# Designing a Minibinder Against a Listeria Glyoxalase-like Protein

The target is a glyoxalase-like domain-containing protein from Listeria.

Target sequence: MNALSFSHAVHFVHDLEAVRTQLQHFGLKMETTEKESLPGTQSVITEFGLSHIQFLSITEKEAASKSFLGKEALQFLPVKQILGHLVIETSDLDGLRTQLLKKGHDLTLISGANEAEPLYTISGTLGGLAYPLIRKRCFSKNEAGHHALKEIHIRVDNPEIALYNWADLFNLQVIHNTLFLGDVALKFTKGSSNRLHALVFDTFSDTISQTEFRIGEGFYRFR

Starting binder sequence: MLYYRIVRVRRGGKERIWIVISFADDDILFIQRLDDDDDDDVTLEDELEDPDVDLEEEWFEEE

The two are predicted to dock like this:
Amino acid sequence: MNALSFSHAVHFVHDLEAVRTQLQHFGLKMETTEKESLPGTQSVITEFGLSHIQFLSITEKEAASKSFLGKEALQFLPVKQILGHLVIETSDLDGLRTQLLKKGHDLTLISGANEAEPLYTISGTLGGLAYPLIRKRCFSKNEAGHHALKEIHIRVDNPEIALYNWADLFNLQVIHNTLFLGDVALKFTKGSSNRLHALVFDTFSDTISQTEFRIGEGFYRFR
Amino acid sequence: MLYYRIVRVRRGGKERIWIVISFADDDILFIQRLDDDDDDDVTLEDELEDPDVDLEEEWFEEE
Repeated sequence: MNALSFSHAVHFVHDLEAVRTQLQHFGLKMETTEKESLPGTQSVITEFGLSHIQFLSITEKEAASKSFLGKEALQFLPVKQILGHLVIETSDLDGLRTQLLKKGHDLTLISGANEAEPLYTISGTLGGLAYPLIRKRCFSKNEAGHHALKEIHIRVDNPEIALYNWADLFNLQVIHNTLFLGDVALKFTKGSSNRLHALVFDTFSDTISQTEFRIGEGFYRFR
Repeated sequence: MLYYRIVRVRRGGKERIWIVISFADDDILFIQRLDDDDDDDVTLEDELEDPDVDLEEEWFEEE
């Protein structure tokens, strides 16, 4: 059985210290976890529930160019800061690979990934929209923070086509123009970026409710 | 460099007021809606992309 859930997002940023300062200013506590998983890059992790956001910046260009994520950061950061990747985890990687192969897609291990936490690409795109990265689900003992991720928004040229393509690709049911990764709604909206656009959280905090912050072209909203 | 602006958005007879705090020359924004009686999910981005809204901005700089 292929249970799919949100693992994390990768947000390419120019200056990790500026991001760290602003996350603290907005009341989002950073879990200080240093991950030096990729040469020429630096990351800051902010955790919520069983998920997280990885903010990634470049520290040395030649070294960064030797990994999948570093190459992508080098391509985008001269132009903009972006939510570069959605990462989905599966409880059954072999089953998902078999399912994808039947539909003409394959999983490929990305270069420079941490050997303990391998990441995979799915071959192909849909009209410029890359499919999410895949990882095998790791056992997690702790939930973090008070915010619950509820919605993932993707901006794409043709939302209806993307919706049904992803539903078919991942064997997900379409309910009211929405896909679900567990309790998390995955929504496609009209836009030209063809990428992950926003993460929406429920919060019990009256001071954060109805606020949002933006880093480059990525949004974090609290309802 | 820290500055903020108040953005007033009018559509029909309704007005929304947003506070936007800008960091790093608009690379990082904090956005808060000041009206608290409304349950809708409207975002500032949605309003800025709507051709039928009337916008007014006022800028403030700290430091």

The structures and binding effects described here are all computed estimates, and only experiments could confirm them.

## 1. Thr43 to Ser

What happens when Thr43, in a loop of the binder, becomes Ser? Computed binding goes up, and the change is kept. The starting design has no confidently modelled pose, so there are no earlier contacts to compare. In the new model, Ser43 sits against the target's Arg221. Both side chains carry a hydroxyl, but Ser is smaller by one methyl group, which may make it easier to fit beside that long, charged side chain.

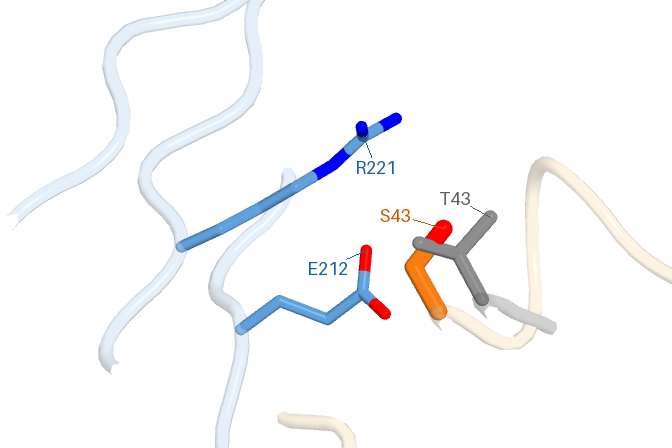
Thr43 to Ser in the binder, with the old side chain in gray, the new one in orange, and the target's Glu212 and Arg221 in blue. Throughout, dashed lines are the polar contacts of just the one model drawn; the text goes by what most predictions agree on, which may be fewer bonds.

## 2. Ile31 to Leu

Can Leu replace Ile31 in the binder's third strand? The modelled interface deteriorates sharply, so Ser43 stays in the working design and Ile31 is left alone. Ile31 pairs backbone to backbone with the target's Glu212 and also rests its side chain there. With Leu, no reliable pose remains. Ile is branched next to the backbone, a shape that suits strands, and Leu is not; that may contribute, though so small a swap hardly accounts for so large a loss.

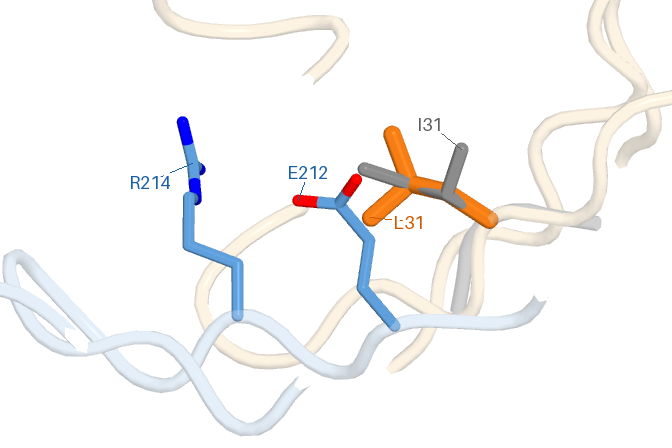
Ile31 to Leu in the binder, near the target's Glu212 and Arg214.

## 3. Ile28 to Glu, Ile31 to Phe and Leu44 to Lys

What if two strand residues and one helix residue change together: Ile28 to Glu, Ile31 to Phe and Leu44 to Lys? The result is a large predicted loss, and none of the three is kept. Ile28 had been packed against the target's Val19, Gln22 and Ile215, Ile31 had been paired with Glu212, and Leu44 had made only slight contact with Glu212. The new model offers no dependable placement for any of them. Putting a charge where Ile28 met Val19 and Ile215 is a likely problem, but the three effects can't be separated.

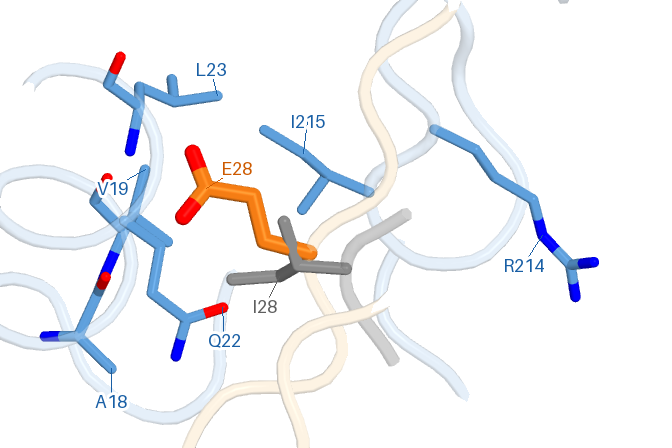
Ile28 to Glu in the binder, laid onto the earlier design's pose, near the target's Val19, Gln22 and Ile215.

## 4. Asp41 to Phe

What does a large aromatic side chain do at loop position 41, where the binder has Asp? The design is now expected to be a much stronger binder, and Phe41 joins the working design. Asp41 touched only the target's Arg223. Phe41 reaches Gln210, Arg221, Phe222 and Arg223. The likely reason is its broad, nonpolar surface, which can cover Phe222 and the carbon-rich stretches of the two arginines.

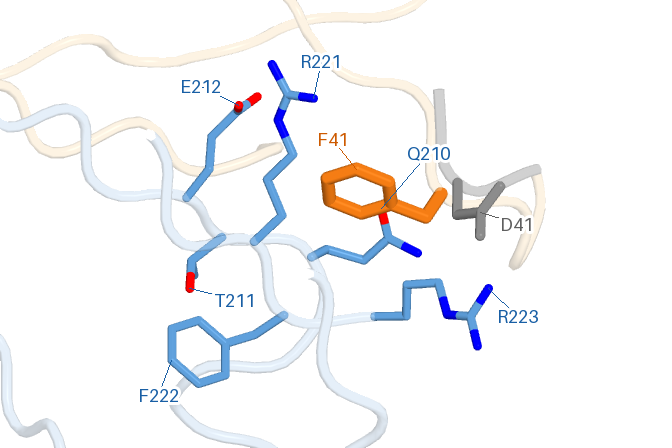
Asp41 to Phe in the binder, among the target's Gln210, Arg221, Phe222 and Arg223.

## 5. Val9 to Ala, Trp18 to Phe and Phe41 to Leu

Does a smaller, non-aromatic residue serve at position 41, when Val9 to Ala and Trp18 to Phe come along with Phe41 to Leu? Computed binding goes down a long way, and the working design keeps all three original residues. Val9 and Trp18, in the first two strands, have no steady contact with the target before or after. Leu41 still touches Gln210 and Arg223 but no longer Arg221 or Phe222. Elsewhere, Asp27 of the binder loses its salt bridge with the target's Arg214. Leu's smaller surface may be part of the cause, though the other two changes could also matter through the binder's own fold.

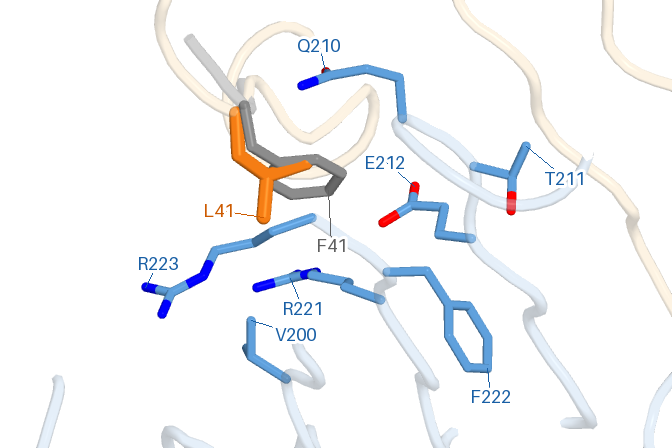
Phe41 to Leu in the binder, near the target's Gln210, Arg221, Phe222 and Arg223.

## 6. Arg33 to Gln

Does the positive charge of Arg33, in the third strand, matter? The predicted effect of Gln is negative, and Arg33 stays. Yet residue 33 itself keeps both its backbone pairing with the target's Gln210 and its side-chain contact there. Nearby, Phe41 loses Phe222 and gains Thr211, while Ser43 picks up hydrogen bonds to Glu212 and Arg221. With gains and losses this mixed, the contacts don't explain the drop.

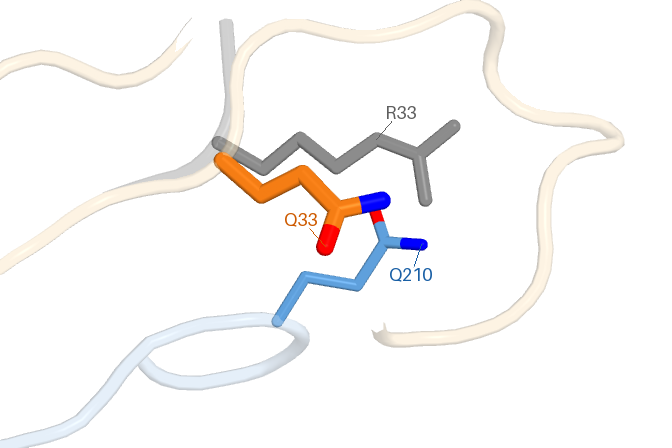
Arg33 to Gln in the binder, beside the target's Gln210.

## 7. Ile21 to Leu, Arg33 to Gln and Glu45 to Ser

What if Arg33 to Gln is joined by Ile21 to Leu in the second strand and Glu45 to Ser in the helix? This is a predicted loss, and the working design is unchanged. Leu21 has only a light hold on the target's Phe26, which Ile21 packed against. Glu45 had formed salt bridges with Arg155 and Arg221 and a hydrogen bond to His197; Ser45 keeps contact with Phe219 and hydrogen-bonds to Glu212 and Arg221. Ser has no charge to offer the arginines, but Arg33 to Gln is unfavorable alone, so the loss can't be pinned on position 45.

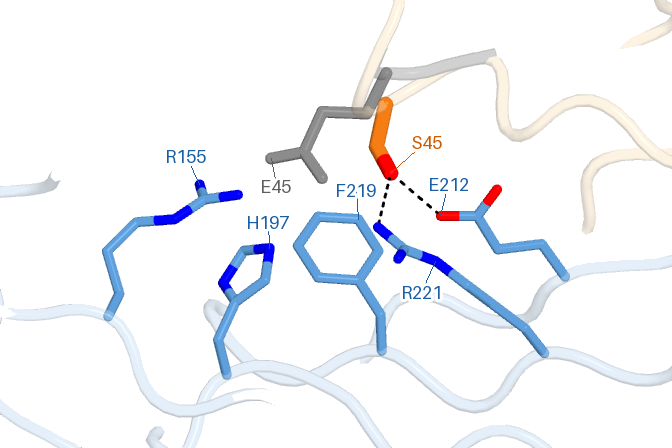
Glu45 to Ser in the binder, near the target's Arg155, His197, Glu212, Phe219 and Arg221.

## 8. Arg33 to Gln, Phe41 to Gln and Glu45 to Arg

How does the design respond when position 41 becomes polar and position 45 reverses its charge, through Arg33 to Gln, Phe41 to Gln and Glu45 to Arg? The modelled interface deteriorates severely, and all three changes are dropped. None of the three positions keeps a trustworthy place against the target. Arg45 would put a positive charge where Glu45 had met Arg155 and Arg221, so repulsion is a plausible factor, but this round can't isolate it.

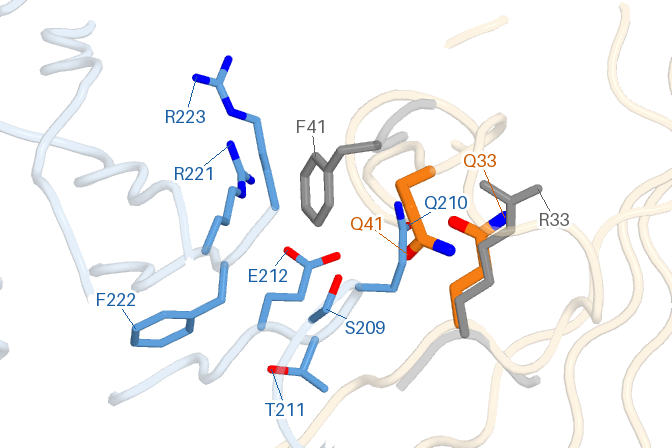
Phe41 to Gln and Arg33 to Gln in the binder, laid onto the earlier design's pose, near the target's Gln210, Arg221, Phe222 and Arg223.

## 9. Asp39 to Gly

Does loop residue Asp39 need its side chain? Predicted binding is essentially level with Gly, and the working design keeps Asp39. The contact at this position is a hydrogen bond from the binder's backbone to the target's Gln210, and Gly39 makes it too. Since the side chain isn't part of that bond, losing it would be expected to cost little.

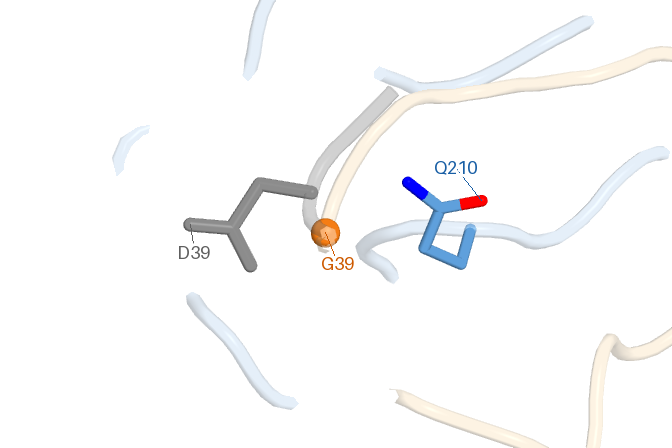
Asp39 to Gly in the binder, beside the target's Gln210.

## 10. Gln32 to Arg

Can a longer, charged side chain at strand position 32 find more to hold? Arg32 leaves computed binding about where it was, so Gln32 remains. Both residues lie against the target's Thr211, and the Arg side chain adds a hydrogen bond to the backbone of Thr207. A long side chain gives up freedom when it is held in place, which may offset the extra bond.

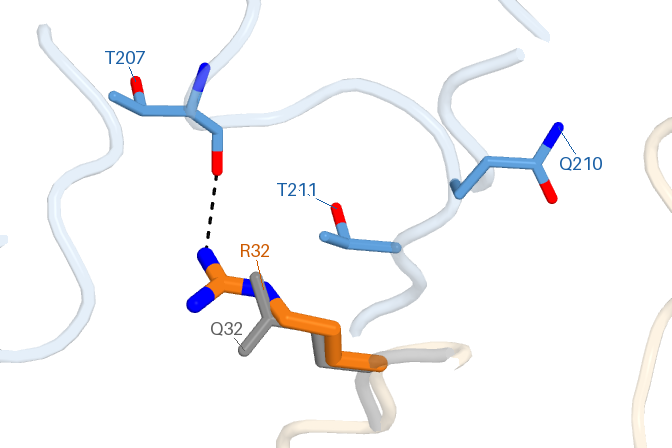
Gln32 to Arg in the binder, near the target's Thr207 and Thr211.

## 11. Phe41 to Trp

Would an even larger aromatic do better than Phe41? Trp41 is expected to make a weaker binder, and Phe41 stays. Trp keeps Gln210, Arg221 and Arg223 and gains Glu212, but it gives up Phe222. Its contacts are as many as before, so their number alone can't explain the result; the bulkier ring system may simply fit this spot less well.

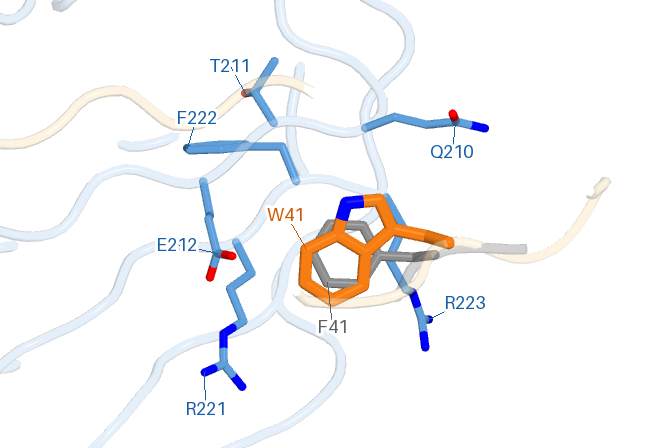
Phe41 to Trp in the binder, among the target's Gln210, Glu212, Arg221, Phe222 and Arg223.

## 12. Ile21 to Val, Ile31 to Gln and Glu45 to Ser

What do Ile21 to Val, Ile31 to Gln and Glu45 to Ser do together? Computed binding goes down, and the working design carries none of them forward. Val21 has no steady contact, where Ile21 reached Phe26. Gln31 keeps the backbone pairing with Glu212 and adds a side-chain hydrogen bond to it. Ser45 still touches Phe219 but has lost its links to Arg155, His197 and Arg221. Val's shorter side chain probably explains the lost reach to Phe26, though not necessarily the whole decline.

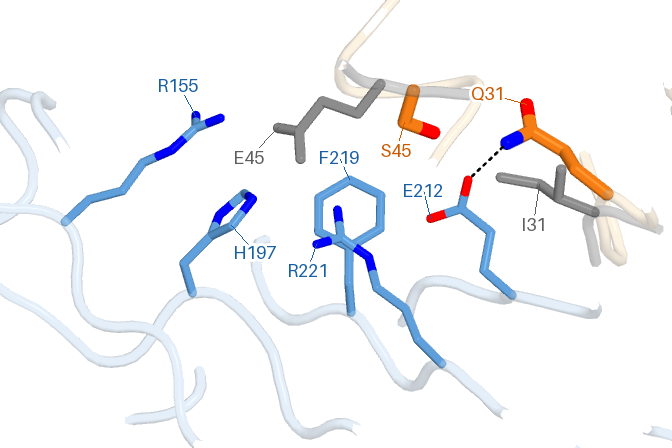
Glu45 to Ser and Ile31 to Gln in the binder, near the target's Arg155, His197, Glu212, Phe219 and Arg221.

## 13. Glu45 to Asn

How much depends on the charge of Glu45 when it changes alone? With Asn45, the prediction barely moves, and Glu45 is retained. Asn keeps only the contact with Phe219, losing both salt bridges and the hydrogen bond to His197. Meanwhile the neighboring Asp46 forms a salt bridge with Arg155, and Ser43 hydrogen-bonds to Glu212 and Arg221. These new polar contacts may compensate for the missing charge.

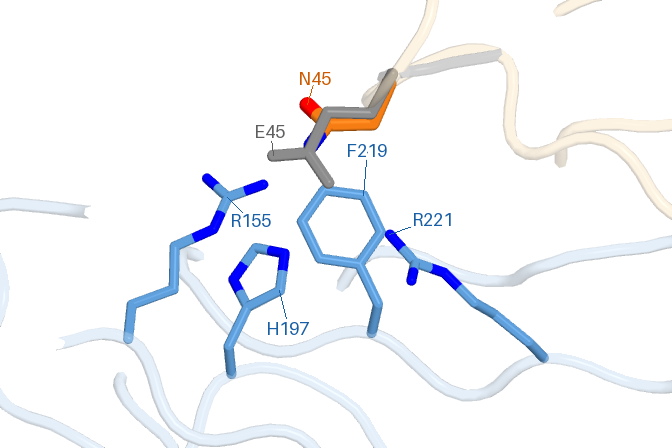
Glu45 to Asn in the binder, near the target's Arg155, His197, Phe219 and Arg221.

## 14. Phe41 to Asn

Can a small polar residue replace Phe41 when nothing else changes? There is a large predicted loss, and Phe41 stays in place. Asn41 hydrogen-bonds to Gln210 and touches Arg223, but contact with Arg221 and Phe222 is gone. Asp27 also loses its salt bridge with Arg214. One hydrogen bond probably can't make up for the aromatic surface that was removed.

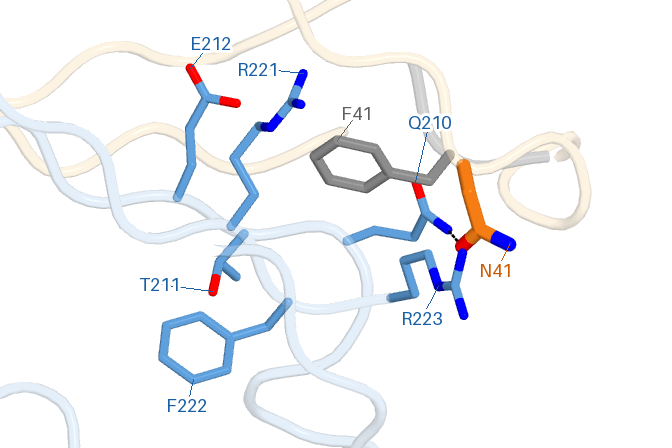
Phe41 to Asn in the binder, near the target's Gln210, Arg221, Phe222 and Arg223.

## 15. Leu29 to Phe

Does an aromatic help at position 29 in the third strand? Predicted binding holds steady, and Leu29 is kept. Leu and Phe both pair through the backbone with the target's Arg214 and lie against its side chain. One nonpolar group has replaced another, and neither can answer the charge on Arg214.

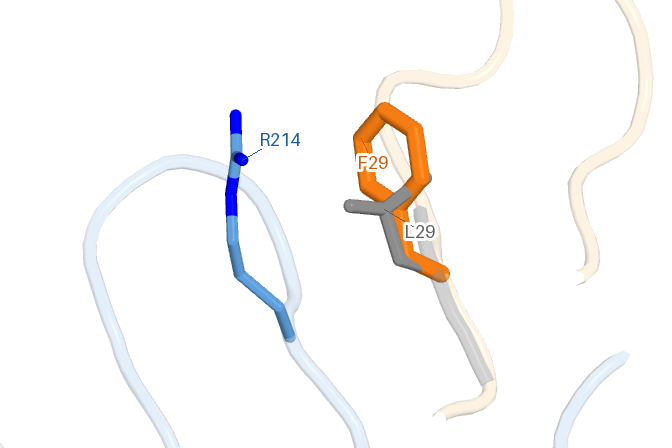
Leu29 to Phe in the binder, beside the target's Arg214.

## 16. Ile31 to Arg, Gln32 to Lys and Phe41 to Tyr

What if Ile31 to Arg, Gln32 to Lys and Phe41 to Tyr arrive together? The design is expected to be a far weaker binder, and the working design stays as it was. The model no longer places any of these residues with confidence, so earlier contacts with Glu212, Thr211 and the surface around Phe41 can't be traced. Tyr differs from Phe by just one hydroxyl, but this round can't say whether that, or either new positive charge, is responsible.

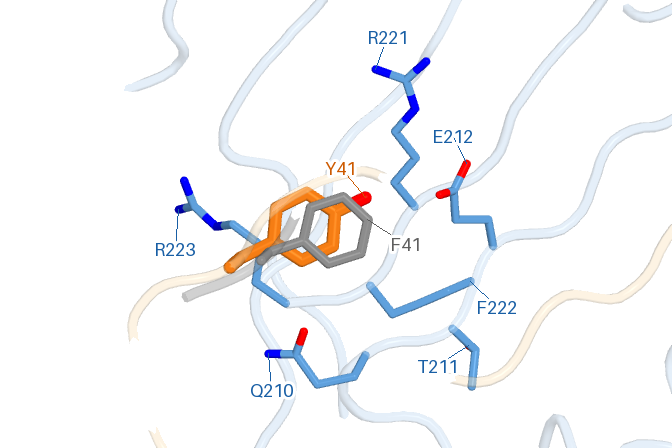
Phe41 to Tyr in the binder, near the target's Gln210, Arg221, Phe222 and Arg223.

## 17. Leu29 to Asp, Gln32 to Lys and Leu55 to Ile

What does a negative charge do at position 29, combined with Gln32 to Lys and Leu55 to Ile? The modelled interface improves, and all three changes enter the working design. Asp29 keeps the backbone pairing and side-chain contact with Arg214 and adds a salt bridge to it. Lys32 still lies against Thr211, and residue 55, in the fourth strand, has no steady target contact either way. The opposite charges at Asp29 and Arg214 offer the clearest explanation, but the three changes weren't tested apart.

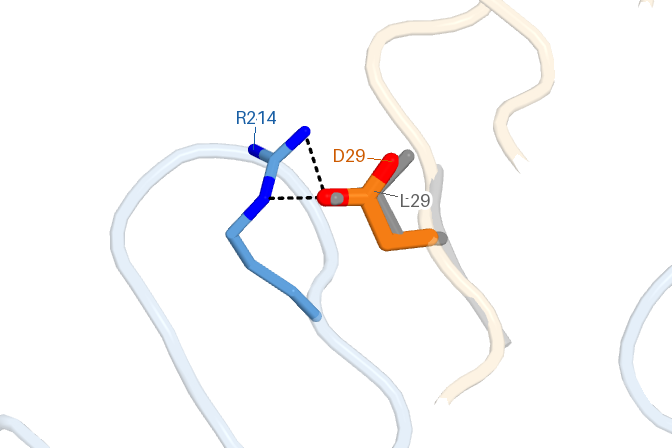
Leu29 to Asp in the binder, beside the target's Arg214.

## 18. Tyr4 to Lys, Ile31 to Ala and Glu45 to Gln

Can the design absorb Tyr4 to Lys, Ile31 to Ala and Glu45 to Gln at once? Computed binding is nearly unchanged, and the working design keeps its own residues. Position 4 has no steady contact in either version. Ala31 retains the backbone pairing with Glu212 but not the side-chain packing. Gln45 loses the salt bridges and the contacts with His197, while Lys32 gains hydrogen bonds to the backbones of Thr207 and Ser209. Those gains may balance the losses.

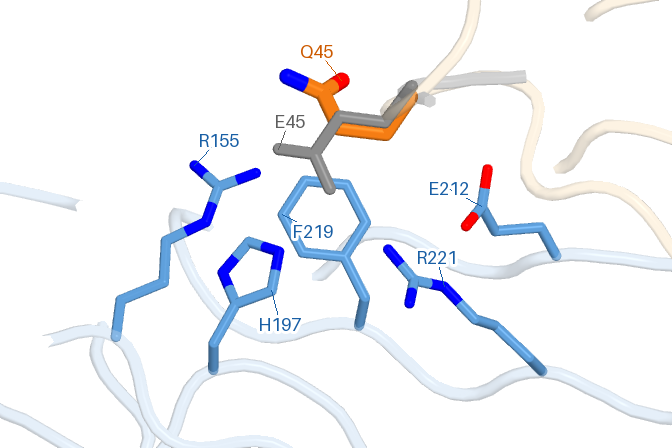
Glu45 to Gln in the binder, near the target's Arg155, His197, Glu212, Phe219 and Arg221.

## The final design

The best design overall is the one from round 17, predicted to bind far better than the start. It carries Thr43 to Ser, Asp41 to Phe, Leu29 to Asp, Gln32 to Lys and Leu55 to Ile.

Final binder sequence: MLYYRIVRVRRGGKERIWIVISFADDDIDFIKRLDDDDDDFVSLEDELEDPDVDIEEEWFEEE

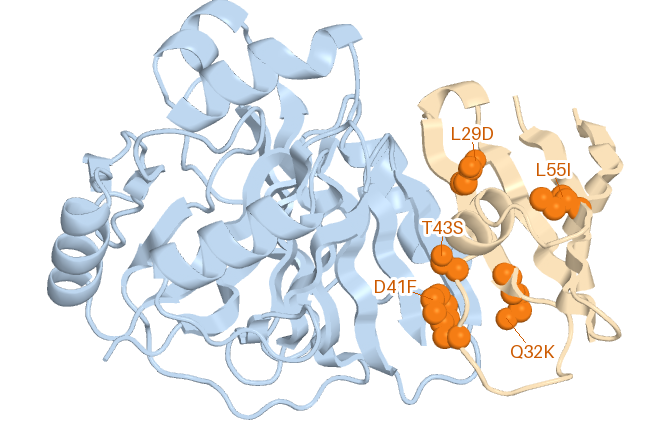
The whole modelled complex, with the target in pale blue, the binder in pale orange, and the side chains that differ from the start as orange spheres.

## What this target wants from a binder

The predictions favor a third binder strand, residues 27 to 33, that pairs with the target's strand around Gln210 to Gly216. Ile28 suits the patch formed by Val19, Gln22 and Ile215, so a nonpolar side chain is the sensible choice there. Next to Arg214, acids look useful: Asp27 and Asp29 both form salt bridges with it in the final model, though Asp29 was tested only in company.

Position 41 gives the clearest lesson. Phe is the best residue tried, Trp is weaker, and Asn is much weaker. Leu, Gln and Tyr also did badly, but always alongside other changes. An aromatic of Phe's size is therefore the safest choice beside Arg221, Phe222 and Arg223.

Ser43 is favored over Thr beside Arg221, and Arg33 over Gln, though the contacts don't show why. Glu45 suits the nearby Arg155 and Arg221, yet Asn does about as well in the prediction, so the acid is helpful chemistry rather than a proven need. Position 31 is harder to read: Leu is strongly unfavorable, while Ala is tolerated in a combination.

The things to avoid are small or polar replacements for Phe41 and, more tentatively, a charge at position 28 or a positive charge at position 45, since both of those appeared only in combinations that failed in the model.